# Side-chain changes in an antibody Fv against a DUF2132 domain-containing protein

The target is a bacterial DUF2132 domain-containing protein.

Target sequence: MPGEQPNNPLHGVTLKAMLTELVERRGWEQLASRIDIRCFRIDPSISSALKFLRRTDWARVKLERLYLADLRRRRRRDEGGSSGASSDARPLSP

Starting Fv, with heavy (H:) and light (L:) chains each numbered sequentially: VH: QITLKESGPTLVKPTQTLTLTCTFSGFSLSTSDVGISWIRQPPGKALEWLALIWDNGGSANNPSLKSRLTVTKDTSKNQVVLTMTNMDPVDTATYYCARSYGFQGLDYWGQGTLVTVSS VL: DIQMTQSPSSLSTSVGDRVTITCRASQGIDIMLAWYQQKPGKAPKLLIYEASNLQSGVASRFSGSGSGTDFTFTISSLQPEDVATYFCQQGVTSRMTFGQGTKLEIK

This is the structural model for those sequences.
């Protein structure tokens, strides 16, 4: 159990920050299609969705996984994508 | 006055496609946070959720039936349509449409329509 | 999918008795649970939403409680007209799921 905190890829990232970025990049409708939670469809807001996510561990885990997958895709493109090189033609996940 | 009513054939032969229409009044699917669900109940058995369509056109189908189900809406006519392909005698049931509003569950139901699938 | 399990599957008791039915979700649903009454040949009727809120027009002898995964539905004093099948339903996902039902009869 000791020593796990420094390697946490979510270190310093609040649930609100994760949700806000996902909503900015994907919108509520696309987010709801990836994570089947009605509060992402019914009068969605950051405030109401955070209330549900704080109370519901499995839903929060799904959000965290999606956030990390998107972050890895964005970092690969940012680090590798300035020229016409073909390095970005491959899928990000297996 | 909020009402829903199911319409369509009551007898279908095996392998045929069932098309049911839910006609509702007293609310609009275009201007409220509502959805319409389709639910069925075989005689003497439990309720089974089939499909849902929301006001924004988003939808979901029961994963055990998803290749057979299509749900669409016509907001101007206050109608939602369920299509279910390749009907089989085990699909004999009373089919309901029902309204979902927010997290209040299925607050208004149609009277249901019995669909019998037999040769 | 979130599975909903009711207990008991059937119950027979006397007019005036207190009735308790339980519903368990396979995953946390916060308070997003509804209870329905269904009489033979009729559509279900919503009684309780969000675990404990009584739907308009529903008798006060009906109540609900619980959160997370464990929920309870109560009839404080059974009346003859309460003979029906009762079921719970989770409202967290758009792929809504129902309990299998509890058939309530009078001795």

All structures and outcomes here are computed predictions, and none has been checked by experiment.

## Mutant 1: L:R95P

L:R95, in CDR-L3, only grazes target D36. Once proline is introduced, the Fv becomes a weaker predicted binder, so the starting design remains the current lead.

The model cannot place this mutant reliably. With so little contact to lose, a likely cause is that proline restricts the backbone of a loop whose preceding residues hydrogen-bond to the target.

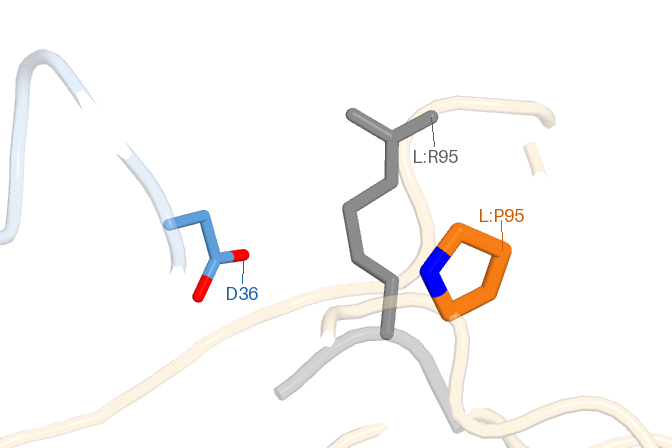
L:R95P beside target D36, with the old side chain in gray, the new one in orange and the target in blue. The close-ups each come from a single predicted structure, whose polar contacts are dashed; a bond that most other predictions lack is treated as absent in the text.

## Mutant 2: L:G28F

L:G28, in CDR-L1, hydrogen-bonds through its backbone to target W58. The predicted effect of phenylalanine here is neutral for binding, and the change is not kept.

L:F28 preserves the hydrogen bond and adds packing against target R55 and T56. A ring evidently fits, but the contacts do not explain why it brings no gain.

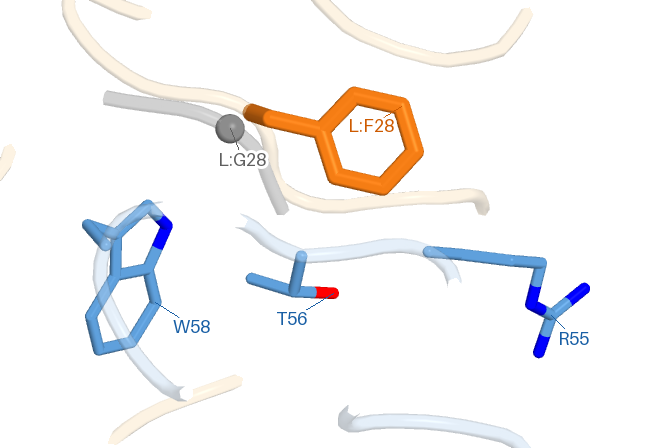
L:G28F with target R55, T56 and W58.

## Mutant 3: H:G58Y

H:G58, in CDR-H2, has no lasting contact with the target. The tyrosine variant is predicted to engage the target less strongly than the current lead does, and is set aside.

No dependable binding mode emerges. The loop may need glycine's flexibility or lack room for a ring.

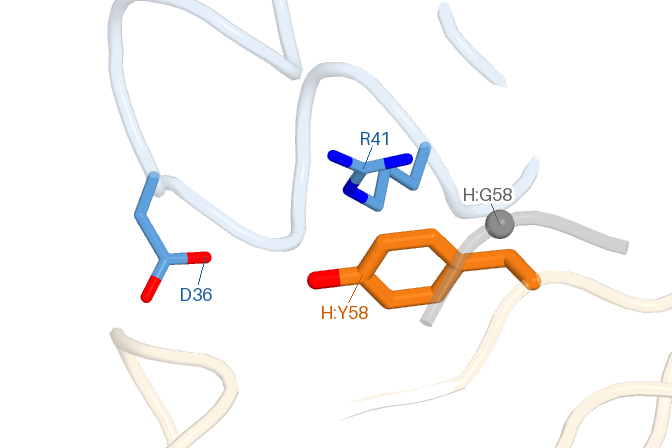
H:G58Y with target D36 and R41.

## Mutant 4: L:D30Y and L:S94Y

L:D30, in CDR-L1, lies against target R55 and forms a salt bridge with it. L:S94, in CDR-L3, hydrogen-bonds to target D36 through both backbone and side chain. Both become tyrosine, and predicted affinity falls sharply. The current lead stands.

The modelled complex is too uncertain to read. Tyrosine lacks aspartate's charge and holds its hydroxyl much farther out than serine, so either change could break a polar pairing.

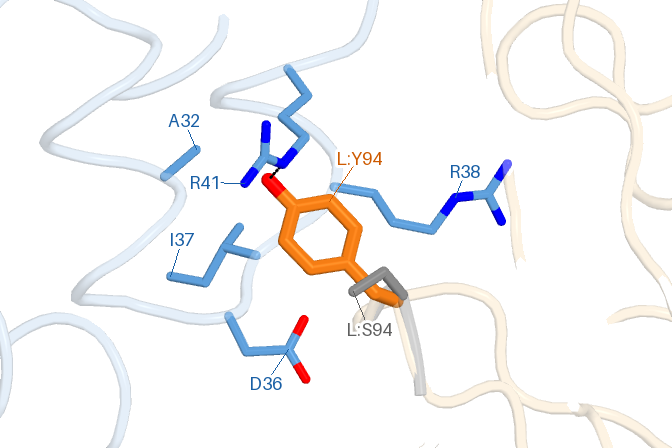
L:S94Y with target A32, D36, I37, R38 and R41.

## Mutant 5: H:N56G and H:F103N

H:N56, in CDR-H2, brushes target E29 and R41, while H:F103, in CDR-H3, rests against target R38, C39 and I42. Once glycine and asparagine replace them, the Fv is predicted to bind neither more tightly nor more weakly. Neither change is carried forward.

The new residues make no steady contact, and H:D33 also loses its packing against target I42. The ring may contribute less than its contacts suggest, or the glycine may offset its loss.

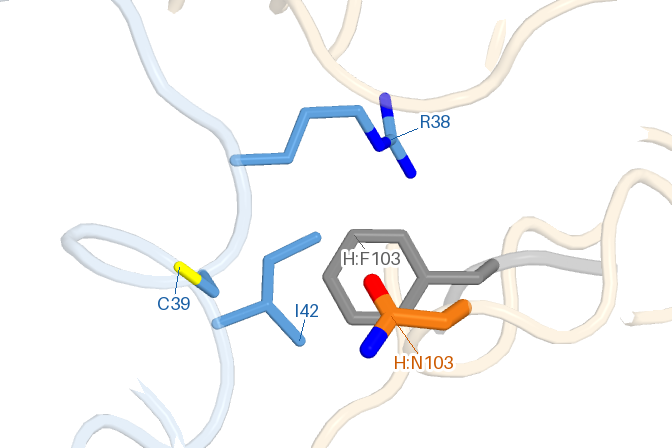
H:F103N with target R38, C39 and I42.

## Mutant 6: H:N56E and L:D30Q

Glutamate replaces H:N56, on the fringe of target E29 and R41, and glutamine replaces L:D30, the salt-bridge partner of target R55. The computed effect is strongly unfavorable for binding, and both changes are dropped.

The mutant has no trustworthy placement. As in mutant 4, a large loss accompanies removal of the charge at L:D30, suggesting that the salt bridge matters. Neither mutant isolates it, however, and H:E56 might also repel target E29.

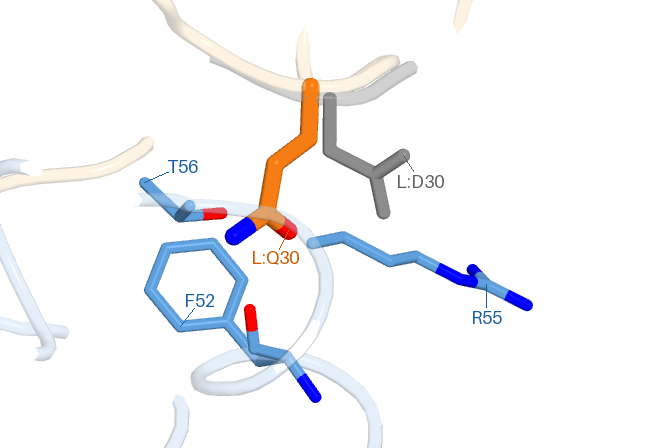
L:D30Q laid onto the current lead's pose, with target F52, R55 and T56.

## Mutant 7: H:N56Y and L:V92A

The lightly engaged H:N56 becomes tyrosine, and L:V92 becomes alanine. This CDR-L3 valine touches target F52 and W58 and shares a backbone-to-backbone hydrogen bond with target R38. The variant is expected to hold the target less strongly than the current lead, which stays.

Its contacts cannot be assigned with confidence. Alanine may be too short to reach the two aromatic rings, though the new tyrosine could also be responsible.

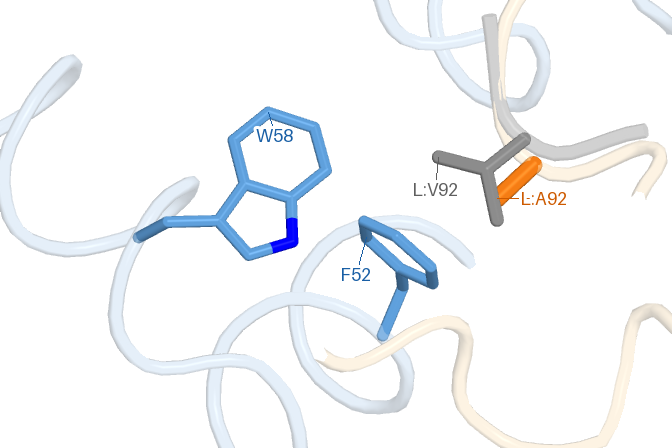
L:V92A with target F52 and W58.

## Mutant 8: H:G102L

H:G102, in CDR-H3, makes a backbone hydrogen bond to target R38. The Fv receives a leucine here, and its predicted affinity drops steeply. The change is discarded.

The model settles on no clear complex. One possibility is that a branched, wholly nonpolar side chain sits poorly near the charged residues of this surface.

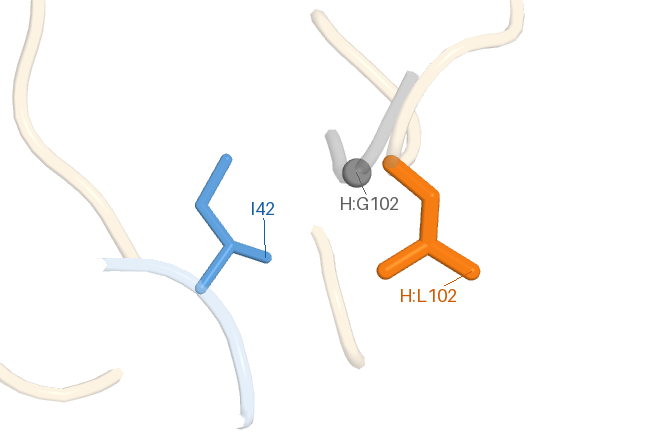
H:G102L with target I42.

## Mutant 9: L:T93I

L:T93, in CDR-L3, sits against target D36. Once isoleucine is introduced, the Fv becomes a far weaker binder in the model, so threonine stays.

No reliable geometry is available. Isoleucine keeps threonine's branching but trades the hydroxyl for hydrocarbon bulk, probably a poor neighbor for a carboxylate.

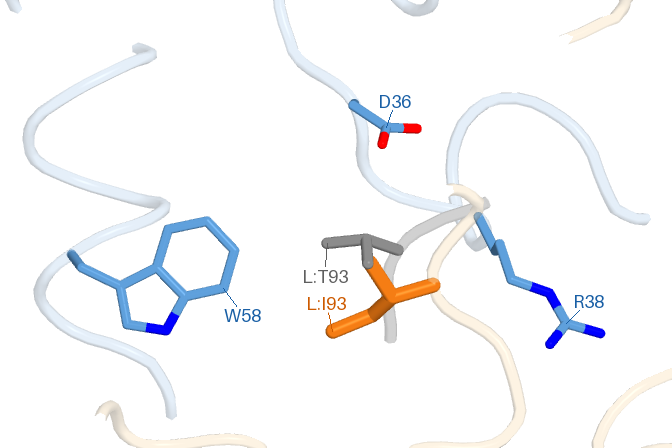
L:T93I laid onto the current lead's pose, with target D36, R38 and W58.

## Mutant 10: H:G102K

H:G102, with its backbone bond to target R38, now becomes lysine. The predicted effect is strongly favorable for binding, and this mutant becomes the current lead.

H:K102 keeps the hydrogen bond and adds packing against target I42. Lack of space alone is therefore unlikely to explain the leucine result. Lysine's flexible, unbranched chain can plausibly lie along the isoleucine while its amine stays in water. The charge may also suit nearby target D43, although no salt bridge appears in this complex.

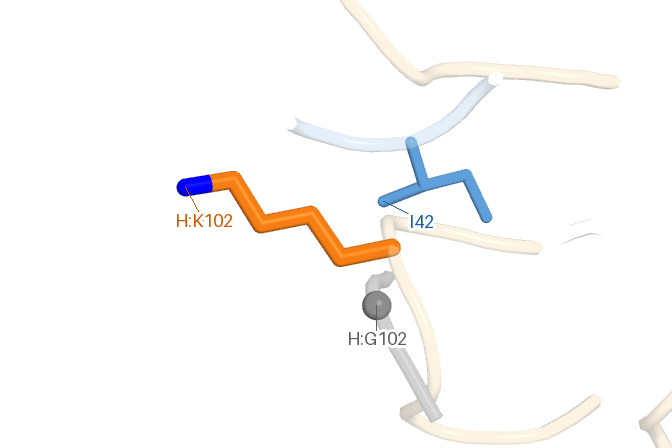
H:G102K with target I42.

## Mutant 11: H:F103N and L:V92Y

Asparagine replaces H:F103, which covers target R38, C39 and I42. Tyrosine replaces L:V92, which bonds to the backbone of target R38 and meets target F52 and W58. The variant is predicted to engage the target far less strongly than the current lead, and is not retained.

Its position on the target is uncertain. Since H:F103N is tolerated in mutant 5, suspicion falls on tyrosine crowding the aromatic patch. That inference is tentative, because the background and the accompanying change both differ.

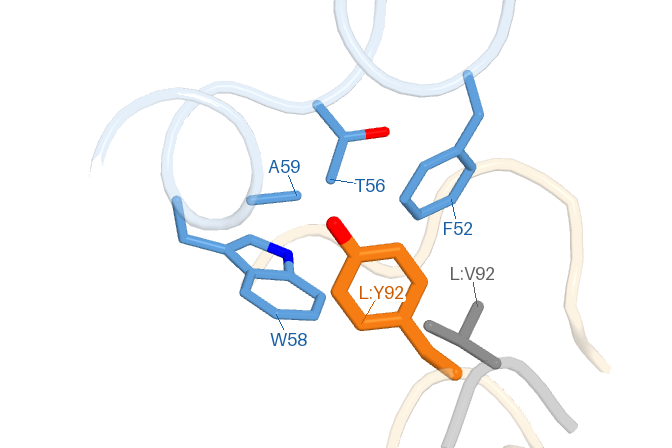
L:V92Y laid onto the current lead's pose, with target F52, T56, W58 and A59.

## Mutant 12: L:T93D and L:R95Q

L:T93 rests on target D36, which L:R95 only skims. They become aspartate and glutamine, respectively, and predicted affinity holds steady. The current lead is unchanged.

L:D93 still contacts target D36 despite their like charges, and L:Q95 remains marginal. The contacts do not explain why the repulsion carries no net cost. Arginine seems dispensable here, which fits a backbone explanation for mutant 1.

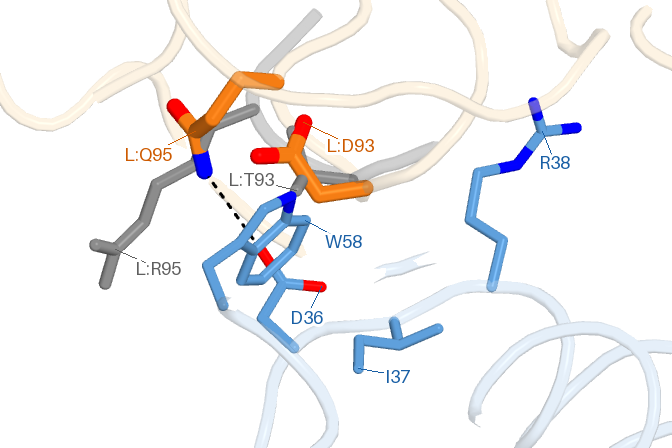
L:T93D and L:R95Q with target D36, I37, R38 and W58.

## Mutant 13: L:T93M

L:T93, the neighbor of target D36, is changed on its own. Once methionine is introduced, the Fv becomes a weaker predicted binder, and the change is rejected.

L:M93 touches target D36 and W58 and gains a backbone hydrogen bond to target R38, so the contacts do not account for the loss. Alongside the isoleucine and aspartate results, it suggests a preference for a small polar side chain.

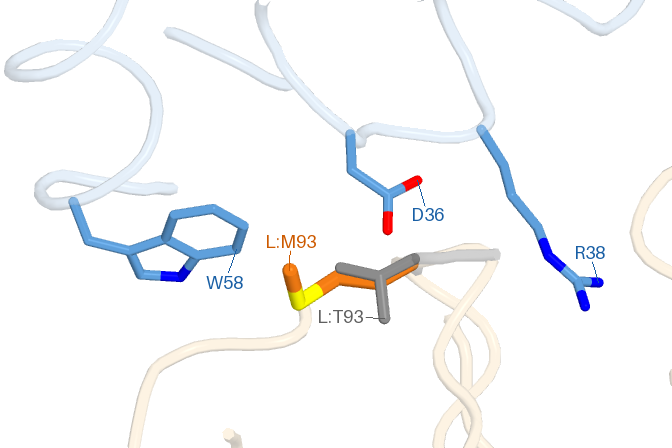
L:T93M with target D36, R38 and W58.

## Mutant 14: H:D55W and L:M96F

Neither H:D55, in CDR-H2, nor L:M96, in CDR-L3, contacts the target consistently. They become tryptophan and phenylalanine, respectively. The computed effect is favorable for binding, and both join H:G102K in the current lead.

H:W55 lies against target R41 and I42, and L:F96 against target R38. Elsewhere, H:D33 gains a hydrogen bond to the backbone of target D43, while L:V92 loses its packing with target W58. Aromatic rings often pair well with arginine, so either change could help.

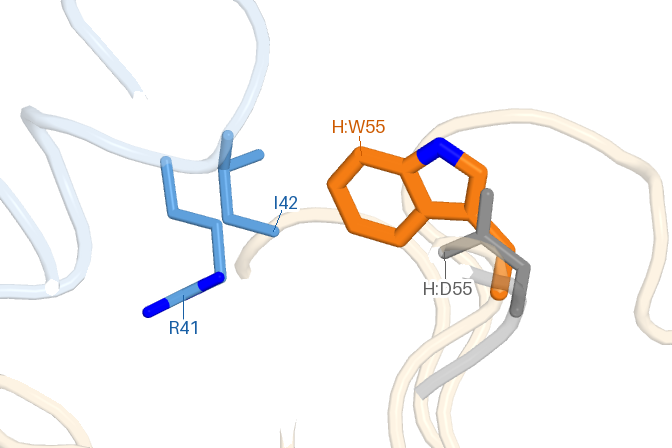
H:D55W with target R41 and I42.

## Mutant 15: H:D33G and H:W55D

H:D33, in CDR-H1, touches target I42 and bonds to the backbone of target D43, while H:W55 covers target R41 and I42. The first becomes glycine, the second returns to aspartate, and predicted affinity rises. This mutant becomes the current lead, retaining H:G102K and L:M96F.

Neither new residue keeps a steady contact, but H:K102 now packs against target D43 and forms a salt bridge with it. Removing the carboxylate of H:D33 plausibly relieves repulsion with target D43 and makes way for the lysine, although the two changes are not tested separately.

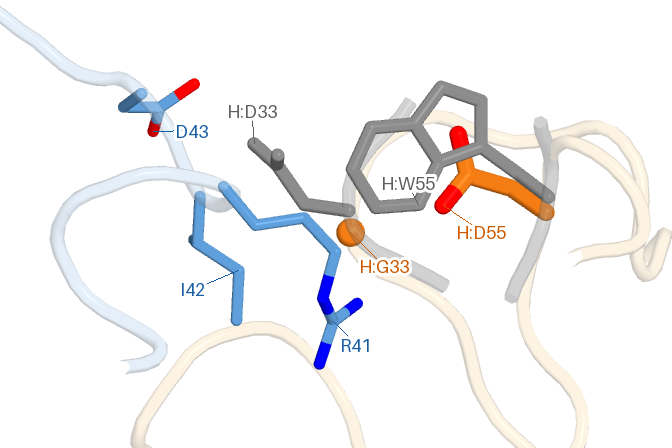
H:D33G and H:W55D with target R41, I42 and D43.

## Mutant 16: H:K102D and L:T93N

Aspartate replaces H:K102, which engages target R38, I42 and D43. Asparagine replaces L:T93, now only in glancing contact with target D36, R38 and W58. The variant is predicted to bind far less strongly than the current lead, and is set aside.

The model finds no convincing arrangement. Charge reversal is the likeliest cause, since it would turn attraction to target D43 into repulsion. L:T93N may contribute too, given that position's sensitivity.

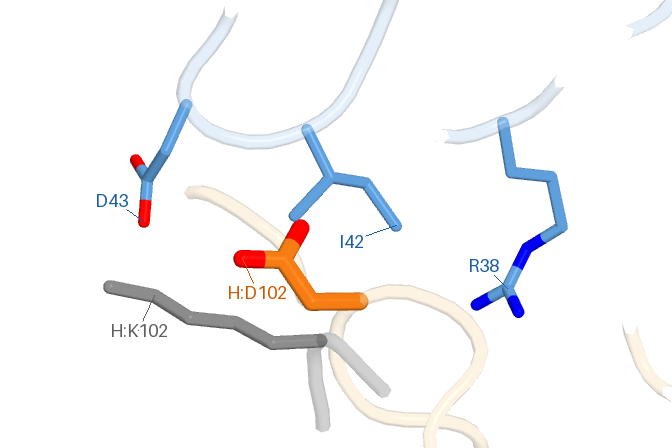
H:K102D laid onto the current lead's pose, with target R38, I42 and D43.

## The resulting design: H:D33G, H:G102K and L:M96F

Mutant 15 is the best of the series. Its predicted binding is far better than that of the starting Fv, and its interface is modelled with confidence.

Final sequence: VH: QITLKESGPTLVKPTQTLTLTCTFSGFSLSTSGVGISWIRQPPGKALEWLALIWDNGGSANNPSLKSRLTVTKDTSKNQVVLTMTNMDPVDTATYYCARSYKFQGLDYWGQGTLVTVSS VL: DIQMTQSPSSLSTSVGDRVTITCRASQGIDIMLAWYQQKPGKAPKLLIYEASNLQSGVASRFSGSGSGTDFTFTISSLQPEDVATYFCQQGVTSRFTFGQGTKLEIK

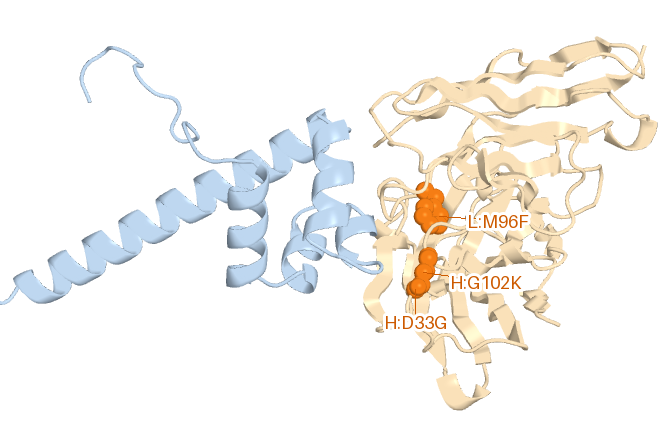
The whole final complex, with the target in pale blue, the Fv in pale orange and the side chains that differ from the start as orange spheres.

## What this target wants from a binder

The predictions favor a binder that surrounds target R38. The backbones of H:K102, L:G91 and L:V92 hydrogen-bond to this helical residue, while the rings of L:F96 and H:F103 lie against it, although the latter is replaceable in one pairing.

At the target loop carrying I42 and D43, they favor a long, flexible, positive side chain, H:K102, ideally with glycine in place of the acidic H:D33. Nearby, H:W54 rests against target R41.

On the light chain, the favored design keeps acidic L:D30 opposite target R55, compact hydrophobic L:V92 against target F52, and small polar L:T93 and L:S94 near target D36. L:Q27 and the backbone of L:G28 hold target W58. The support for L:D30, L:V92 and L:S94 comes only from contacts and paired changes.

The predictions argue against leucine in place of H:K102, larger hydrophobic residues at L:T93, proline at L:R95 and tyrosine at H:G58. Less directly, they disfavor reversing the charge of H:K102, neutralizing L:D30, resizing L:V92 or enlarging L:S94. Extra contact alone does not ensure better predicted binding: the side chain's charge and shape also need to suit the surface it meets.